# Shaping a minibinder against a DUF4760 protein

The surface this binder covers is mostly helical, with aromatic and aliphatic side chains lying among polar and charged ones. It belongs to a DUF4760 domain-containing protein from Microbacteriaceae.

Target sequence: MDFWSQFWATMWGALAGAVVAGVLSWWVATSTLKSQASQRYEDNLDTALAKLFEAIARHISDIERWLRSGMRDITMAPFVSRLQVDVDIAWMAAKSKEDATVMLFVAKVLYVLPKTKLEWRLTELPNLVENVRAWRTDEVTTDQIVGYLDRLAESADRNVRLEL

The binder has 74 residues arranged in three helices.

Starting sequence: DDDVDEMLKEFLSASFDGSTNPHDVALARVRFKLRRAKSYKKKFGGFDHPLARKYVKELIEDLEEALEKLEAEA

Each round mutates the baseline, the best binder so far, and is compared with it. However plausible they look, all the structures and binding effects here are computed predictions, not measurements.

## 1. Arg29Met

Arg29, on the binder's second helix, hydrogen-bonds to the target's Gln84. What happens when methionine, which lacks its donor groups, takes over?

Predicted affinity is about the same, and the baseline stays. The binder shifts, and Met29 finds no lasting partner. Binder Phe11 leaves target Val85, while binder His49 gains a hydrogen bond to target Asp143, which may offset the losses.

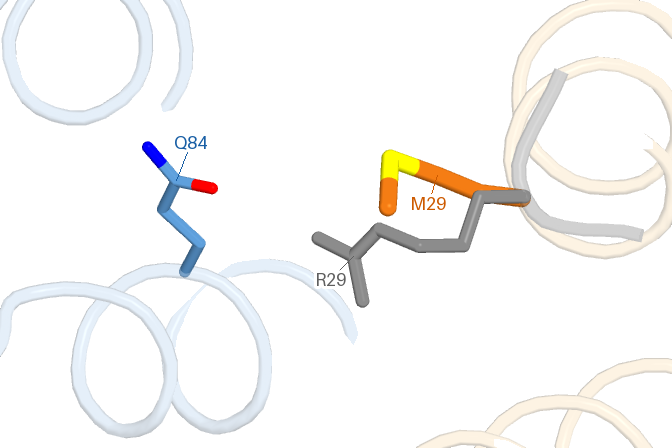
Arg29Met beside target Gln84, with the old side chain gray, the new one orange and target residues blue. In every panel, a dashed line is a polar contact in that particular model; the description keeps to bonds found in a majority of the models.

## 2. Leu51Lys

Leu51, on the binder's third helix, rests against target Phe105. How does a positive charge fare there?

The variant is level by the score and is set aside. The pose shifts and Lys51 forms a salt bridge with target Asp150, apparently an even trade for the hydrophobic contact.

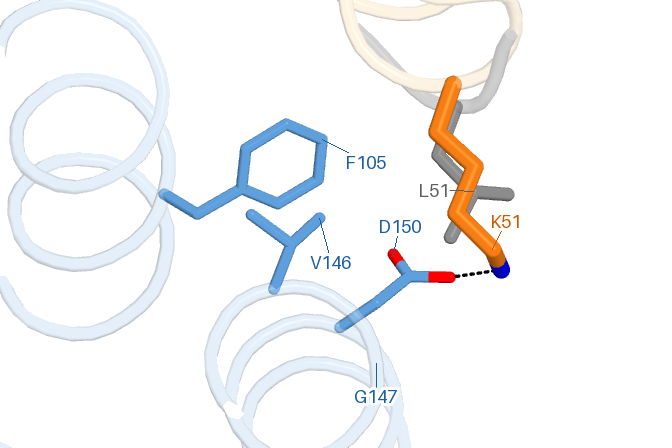
Leu51Lys with target Phe105, Val146, Gly147 and Asp150.

## 3. Tyr40Asn+Gly45Val

The binder's Tyr40, on the second helix, lies against target Trp91, Lys97 and Ala100, while its loop residue Gly45 has no steady contact. What follows from shrinking one and enlarging the other?

Predicted affinity is lower, and neither mutation is kept. The binder can no longer be placed reliably. Lost aromatic packing could be responsible, as could a branched valine straining the loop; this round cannot separate them.

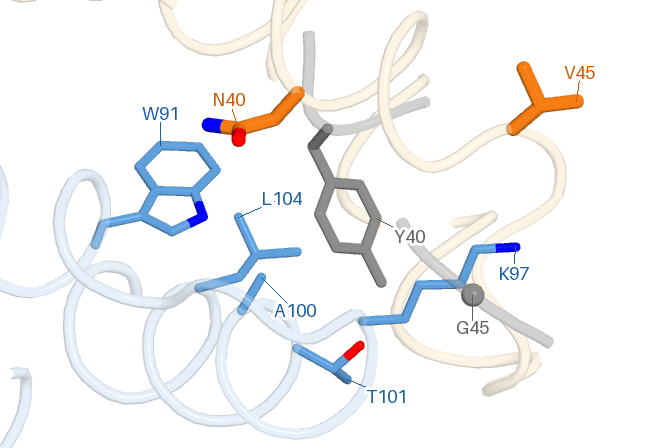
Tyr40Asn+Gly45Val with target Trp91, Lys97, Ala100, Thr101 and Leu104.

## 4. Ser39Met+Val56Tyr

Ser39, on the binder's second helix, has no regular partner, and Val56, on its third, touches target Leu104. What does more bulk at both positions do?

Expected binding is essentially unchanged, so the baseline stands. In a shifted pose, Met39 remains unengaged and Tyr56 only grazes Leu104, so the extra bulk seems to go unused.

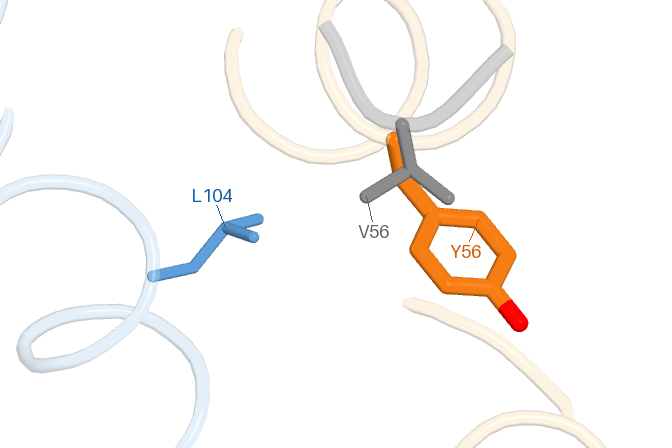
Val56Tyr beside target Leu104.

## 5. Lys33Arg

Lys33, on the binder's second helix, leans on target Tyr111. Does it matter which positively charged side chain sits here?

Predicted affinity is far higher, and Lys33Arg enters the baseline. Arg33 keeps the packing against Tyr111, adds a hydrogen bond to it and forms a salt bridge with target Asp88. The binder also shifts, bringing its Leu12 onto target Ile89 and its Tyr55 onto target Phe105. Arginine's broad, flat guanidinium group can donate hydrogen bonds in several directions, which probably lets it hold both partners at once.

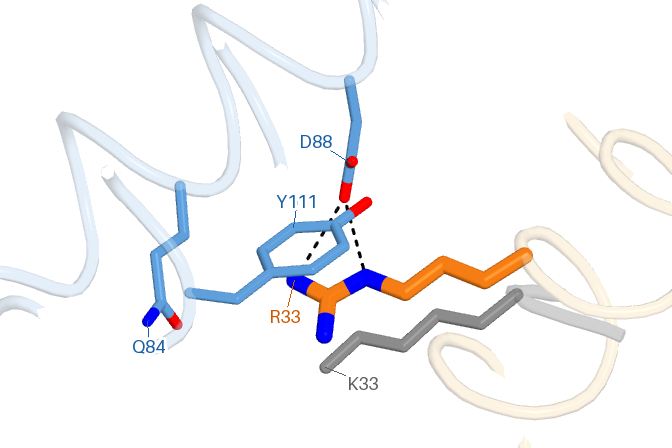
Lys33Arg with target Gln84, Asp88 and Tyr111.

## 6. Tyr40Asp

Binder Tyr40 now covers target Ala100, Thr101 and Leu104 and hydrogen-bonds to Thr101. What comes of exchanging its ring for a short acid?

The variant is expected to be a stronger binder and becomes the baseline. Asp40 only brushes target Trp91 and Ala100, but contacts appear elsewhere: binder Phe32, Arg33 and Phe47 meet target Met92, Trp91 and Ala100, respectively. Removing the ring may let these neighbors settle closer.

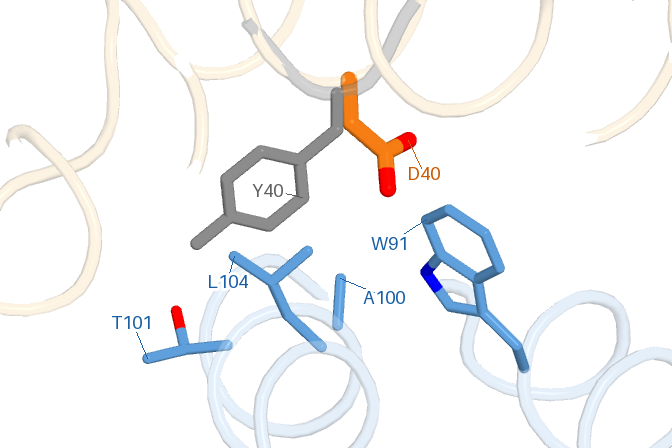
Tyr40Asp with target Trp91, Ala100, Thr101 and Leu104.

## 7. Asp40Phe

Binder Asp40 makes only glancing contact with target Trp91 and Ala100. What if a ring returns, this time without the hydroxyl?

The design is inferior by the score, so aspartate stays. Phe40 presses against target Trp91, Ala100, Thr101 and Leu104, yet binder Arg33 loses Trp91, and binder Phe47 loses Ala100 and Leu104. A ring here seems to make its contacts at its neighbors' expense.

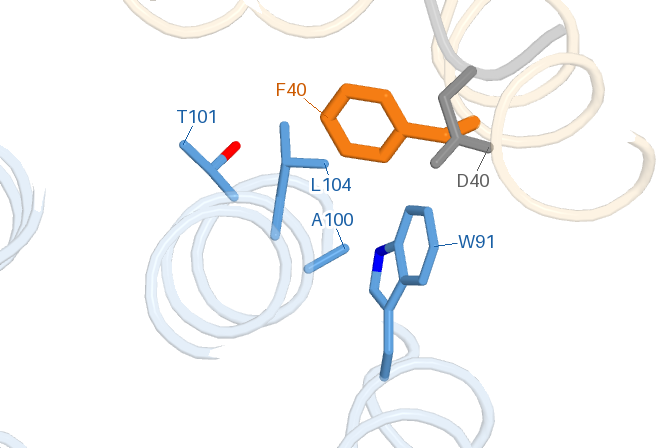
Asp40Phe with target Trp91, Ala100, Thr101 and Leu104.

## 8. His49Phe

His49, in the loop between the binder's second and third helices, touches target Asp143 and Val146. How does a nonpolar ring compare?

Predicted affinity is lower, and the baseline is retained. Phe49 sits against target Thr101, Thr142 and Asp143, while binder Phe47 comes off target Ala100. Phenylalanine may suit these polar neighbors less well than histidine, or it may disturb the loop.

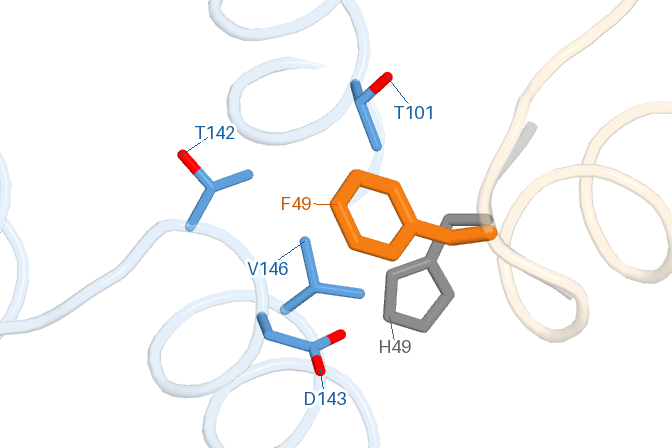
His49Phe with target Thr101, Thr142, Asp143 and Val146.

## 9. Arg33His

Binder Arg33 pairs with the charge of target Asp88, lies against Trp91 and Tyr111, and hydrogen-bonds to the latter. What does histidine make of this site?

A far weaker binder is expected, and the mutation is dropped. No dependable model of the complex emerges. Histidine is shorter and mostly uncharged, so it probably cannot reproduce arginine's network.

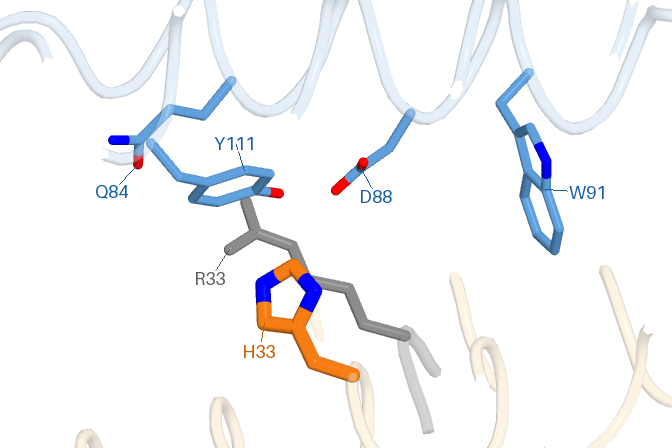
Arg33His with target Gln84, Asp88, Trp91 and Tyr111.

## 10. Lys9Asp

Lys9, on the binder's first helix, has no persistent contact with the target. What does reversing its charge do?

Predicted affinity hardly moves, and lysine stays. Asp9 forms a salt bridge with the target's Arg40, and binder Phe16 reaches target Arg82. A salt bridge at the rim may repay little more than the cost of displacing water.

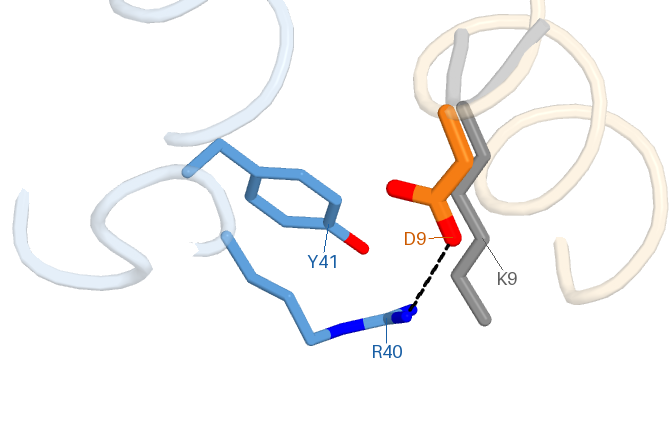
Lys9Asp with target Arg40 and Tyr41.

## 11. Asp5Gln+His49Phe

Asp5, on the binder's first helix, skims target Met92, while binder His49 touches target Asp143 and Val146. How do glutamine and phenylalanine fare together?

The pair is inferior by the score and is discarded. Gln5 settles on Met92, and Phe49 on target Lys97, Glu98 and Thr101. Binder Arg29 gains a hydrogen bond to target Gln84, and binder Arg36 and Lys43 bond to the target's backbone. However, binder Phe44 and Phe47 both lose target Ala100, and Phe44 also loses target Ser96. Since His49Phe alone is also unfavorable, Gln5 apparently fails to compensate.

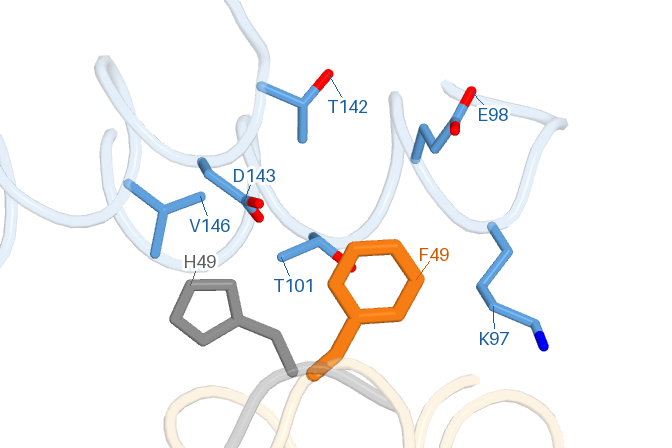
His49Phe with target Lys97, Glu98, Thr101, Thr142, Asp143 and Val146.

## 12. Asp40Phe+Val56Leu

Binder Asp40 just reaches target Trp91 and Ala100, and binder Val56 just reaches target Leu104. What do larger hydrophobic residues bring?

Predicted affinity is far lower, so neither is adopted. Phe40 and Leu56 make fuller contact with those same partners, and binder Phe47 trades target Leu104 for Lys97. Binder Arg33 loses Trp91, and binder Arg36 loses its hydrogen bond to the backbone of target Ala94. The drop exceeds that of Asp40Phe alone, suggesting that leucine adds crowding when the ring is present.

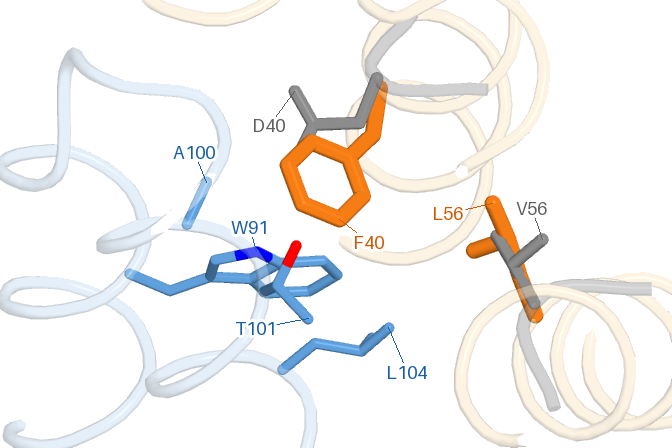
Asp40Phe+Val56Leu with target Trp91, Ala100, Thr101 and Leu104.

## 13. Phe11Tyr+His49Phe

Phe11, on the binder's first helix, lies against target Val85 and Asp88, and binder His49 against target Asp143 and Val146. What happens when the first ring gains a hydroxyl and the second turns nonpolar?

The design is superior by the score, and both mutations join the baseline. Tyr11 touches Asp88 and hydrogen-bonds to it, while Phe49 moves onto target Lys97, Glu98 and Thr101. Binder Arg36 bonds to the backbone of target Met92 and binder Ala37 meets target Trp91, although binder Phe47 leaves target Ala100, Thr101 and Leu104.

His49Phe alone lowers predicted affinity on the same baseline, so Phe11Tyr makes the difference, plausibly through its bond to Asp88. Whether Phe49 helps once Tyr11 is present remains untested.

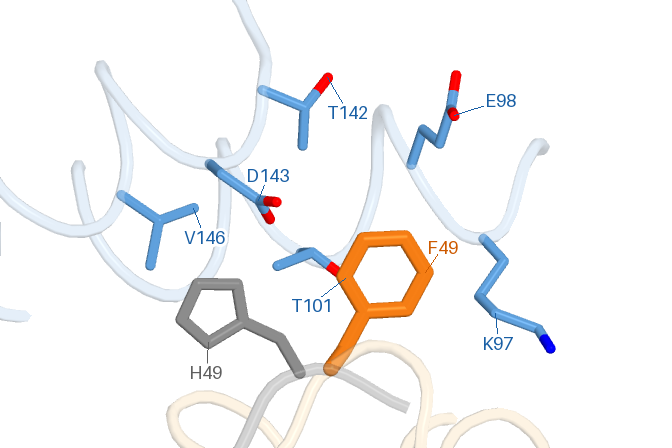
His49Phe with target Lys97, Glu98, Thr101, Thr142, Asp143 and Val146.

## 14. Phe44Leu

Phe44, at the end of the binder's second helix, contacts target Lys97 and Thr101. How does a smaller hydrophobic residue serve?

The two are comparable by the score, and phenylalanine stays. Leu44 makes only faint contact with target Thr101 and Leu104, which suggests that the ring's packing contributes little.

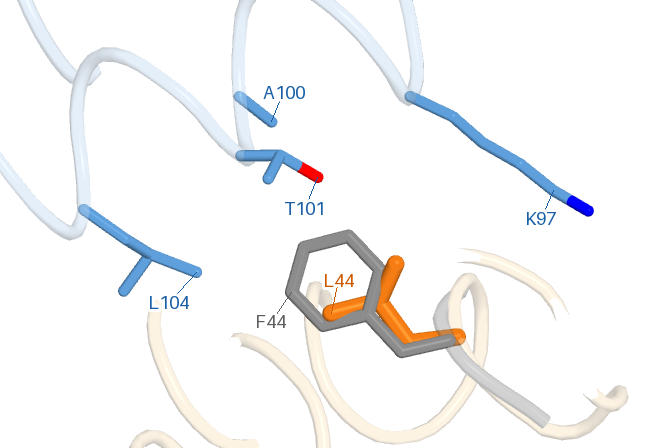
Phe44Leu with target Lys97, Ala100, Thr101 and Leu104.

## 15. Arg33His+Asp40Phe

Binder Arg33 now hydrogen-bonds to target Gln84 as well as engaging Asp88, Trp91 and Tyr111, and binder Asp40 hydrogen-bonds to Trp91. What if both become rings?

Predicted affinity is far lower, and the baseline holds. The binder's position is too uncertain for contacts to be read. Each mutation is unfavorable alone on the previous baseline, so both may contribute.

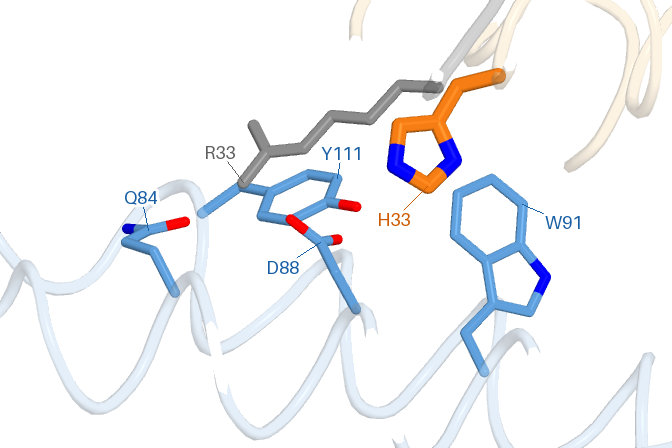
Arg33His, with the variant laid onto the earlier design's pose, beside target Gln84, Asp88, Trp91 and Tyr111.

## 16. Lys9Asp+Arg33His

Binder Lys9 has no steady partner, whereas binder Arg33 engages target Gln84, Asp88, Trp91 and Tyr111. How does the charge reversal combine with histidine?

This variant is expected to be a much weaker binder and is not kept. It docks differently, with Asp9 unengaged. His33 lies against target Gln84 and Val85 and hydrogen-bonds to Asp88 and Tyr111. Those bonds seem a poor substitute for arginine's salt bridge and its packing against Trp91.

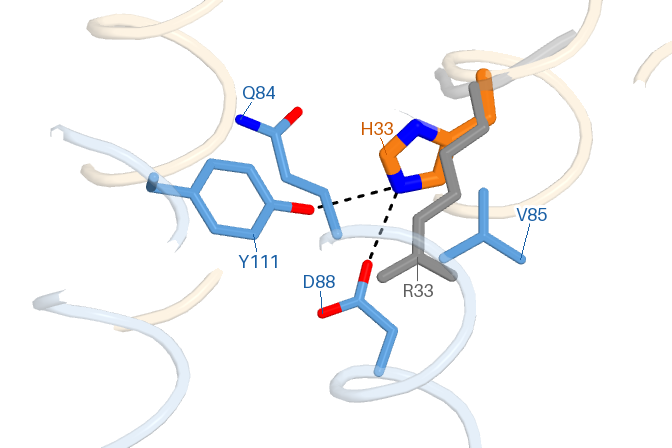
Arg33His, with the old binder laid onto the new pose, beside target Gln84, Val85, Asp88 and Tyr111.

## 17. Lys9Asp+Leu12Val

On the binder's first helix, Lys9 lacks a lasting contact and Leu12 rests on target Ile89. What results from reversing the charge and shortening the leucine?

Predicted affinity is much the same, leaving the baseline in place. Asp9 has no regular partner, Val12 still reaches Ile89, and binder Phe16 picks up target Arg82. The smaller hydrophobic residue appears sufficient.

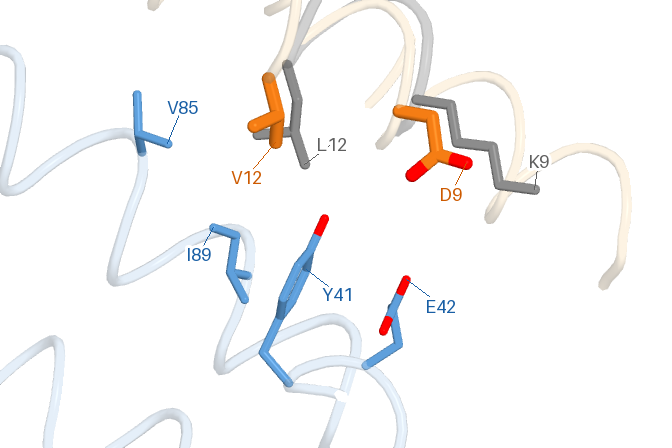
Lys9Asp+Leu12Val with target Tyr41, Glu42, Val85 and Ile89.

## 18. Arg33His+Val56Ile

Binder Arg33 sits among target Gln84, Asp88, Trp91 and Tyr111, while binder Val56 grazes target Leu104. How does histidine fare in the company of isoleucine?

The pair is far inferior by the score and is dropped. In a different pose, His33 touches target Gln84 and Val85 and hydrogen-bonds to Asp88, while Ile56 brushes target Phe79. Losing arginine is the likely cause, given round 9; isoleucine's own effect is unknown.

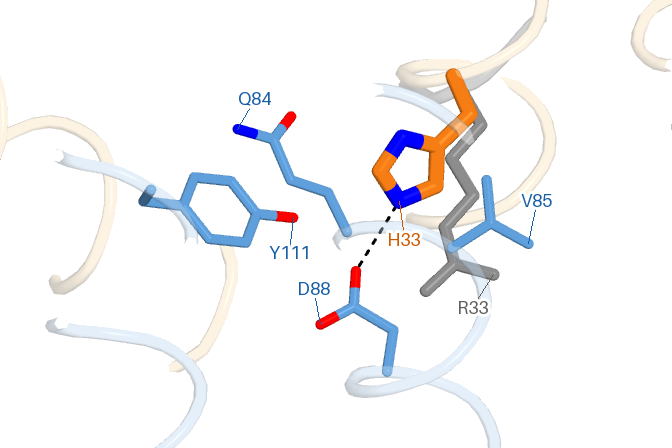
Arg33His, with the old binder laid onto the new pose, beside target Gln84, Val85, Asp88 and Tyr111.

## 19. Tyr55Glu

Tyr55, on the binder's third helix, lies across target Leu104, Phe105 and Lys108. What does an acid do beside that lysine and its nonpolar neighbors?

Predicted affinity is far lower, so tyrosine stays. No trustworthy placement of the binder is found. Glutamate probably cannot replace the ring's broad packing, and burying a charge against leucine and phenylalanine would be costly.

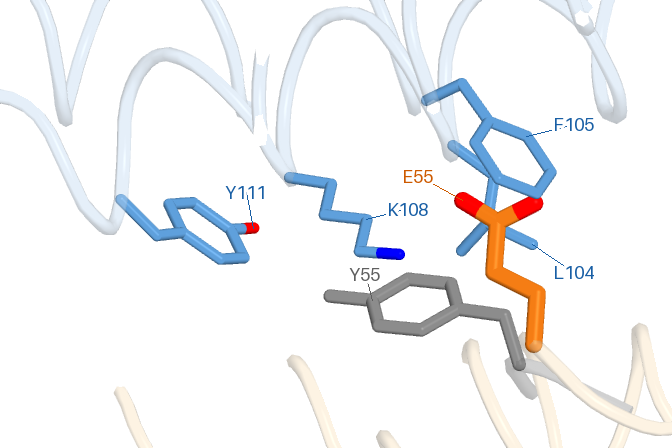
Tyr55Glu, with the variant laid onto the earlier design's pose, beside target Leu104, Phe105, Lys108 and Tyr111.

## The resulting design

The best design is the one from round 13, carrying Phe11Tyr+Lys33Arg+Tyr40Asp+His49Phe. Its predicted affinity is far higher than that of the starting design, and its interface is modelled with confidence.

Final sequence: DDDVDEMLKEYLSASFDGSTNPHDVALARVRFRLRRAKSDKKKFGGFDFPLARKYVKELIEDLEEALEKLEAEA

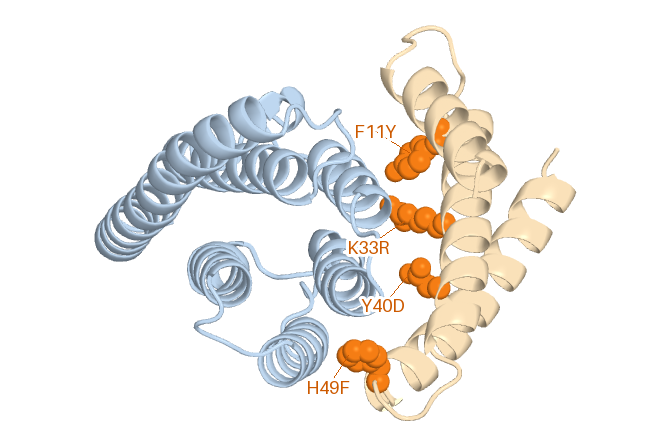
The whole final complex, with the target pale blue, the binder pale orange and the side chains that differ from the start as orange spheres.

## What does this target want from a binder?

Above all, the predictions favor arginine at binder position 33, where it joins target Gln84, Asp88, Trp91 and Tyr111. Lysine and histidine both fall far short. They also favor keeping Tyr55 over target Leu104, Phe105 and Lys108, where glutamate is very costly. Tyrosine at binder position 11 offers Asp88 another hydrogen-bond donor, though it is tested only alongside Phe49.

At binder position 40, beside target Trp91, the predictions prefer aspartate to an aromatic ring once Arg33 is present. They argue against Phe40, especially with Leu56, and against His49Phe without Tyr11. Binder positions 9, 12, 29, 39, 44 and 51 tolerate the substitutions tried, with no predicted gain even where a new salt bridge forms. A new contact on this surface is best judged together with what the neighboring side chains gain or lose.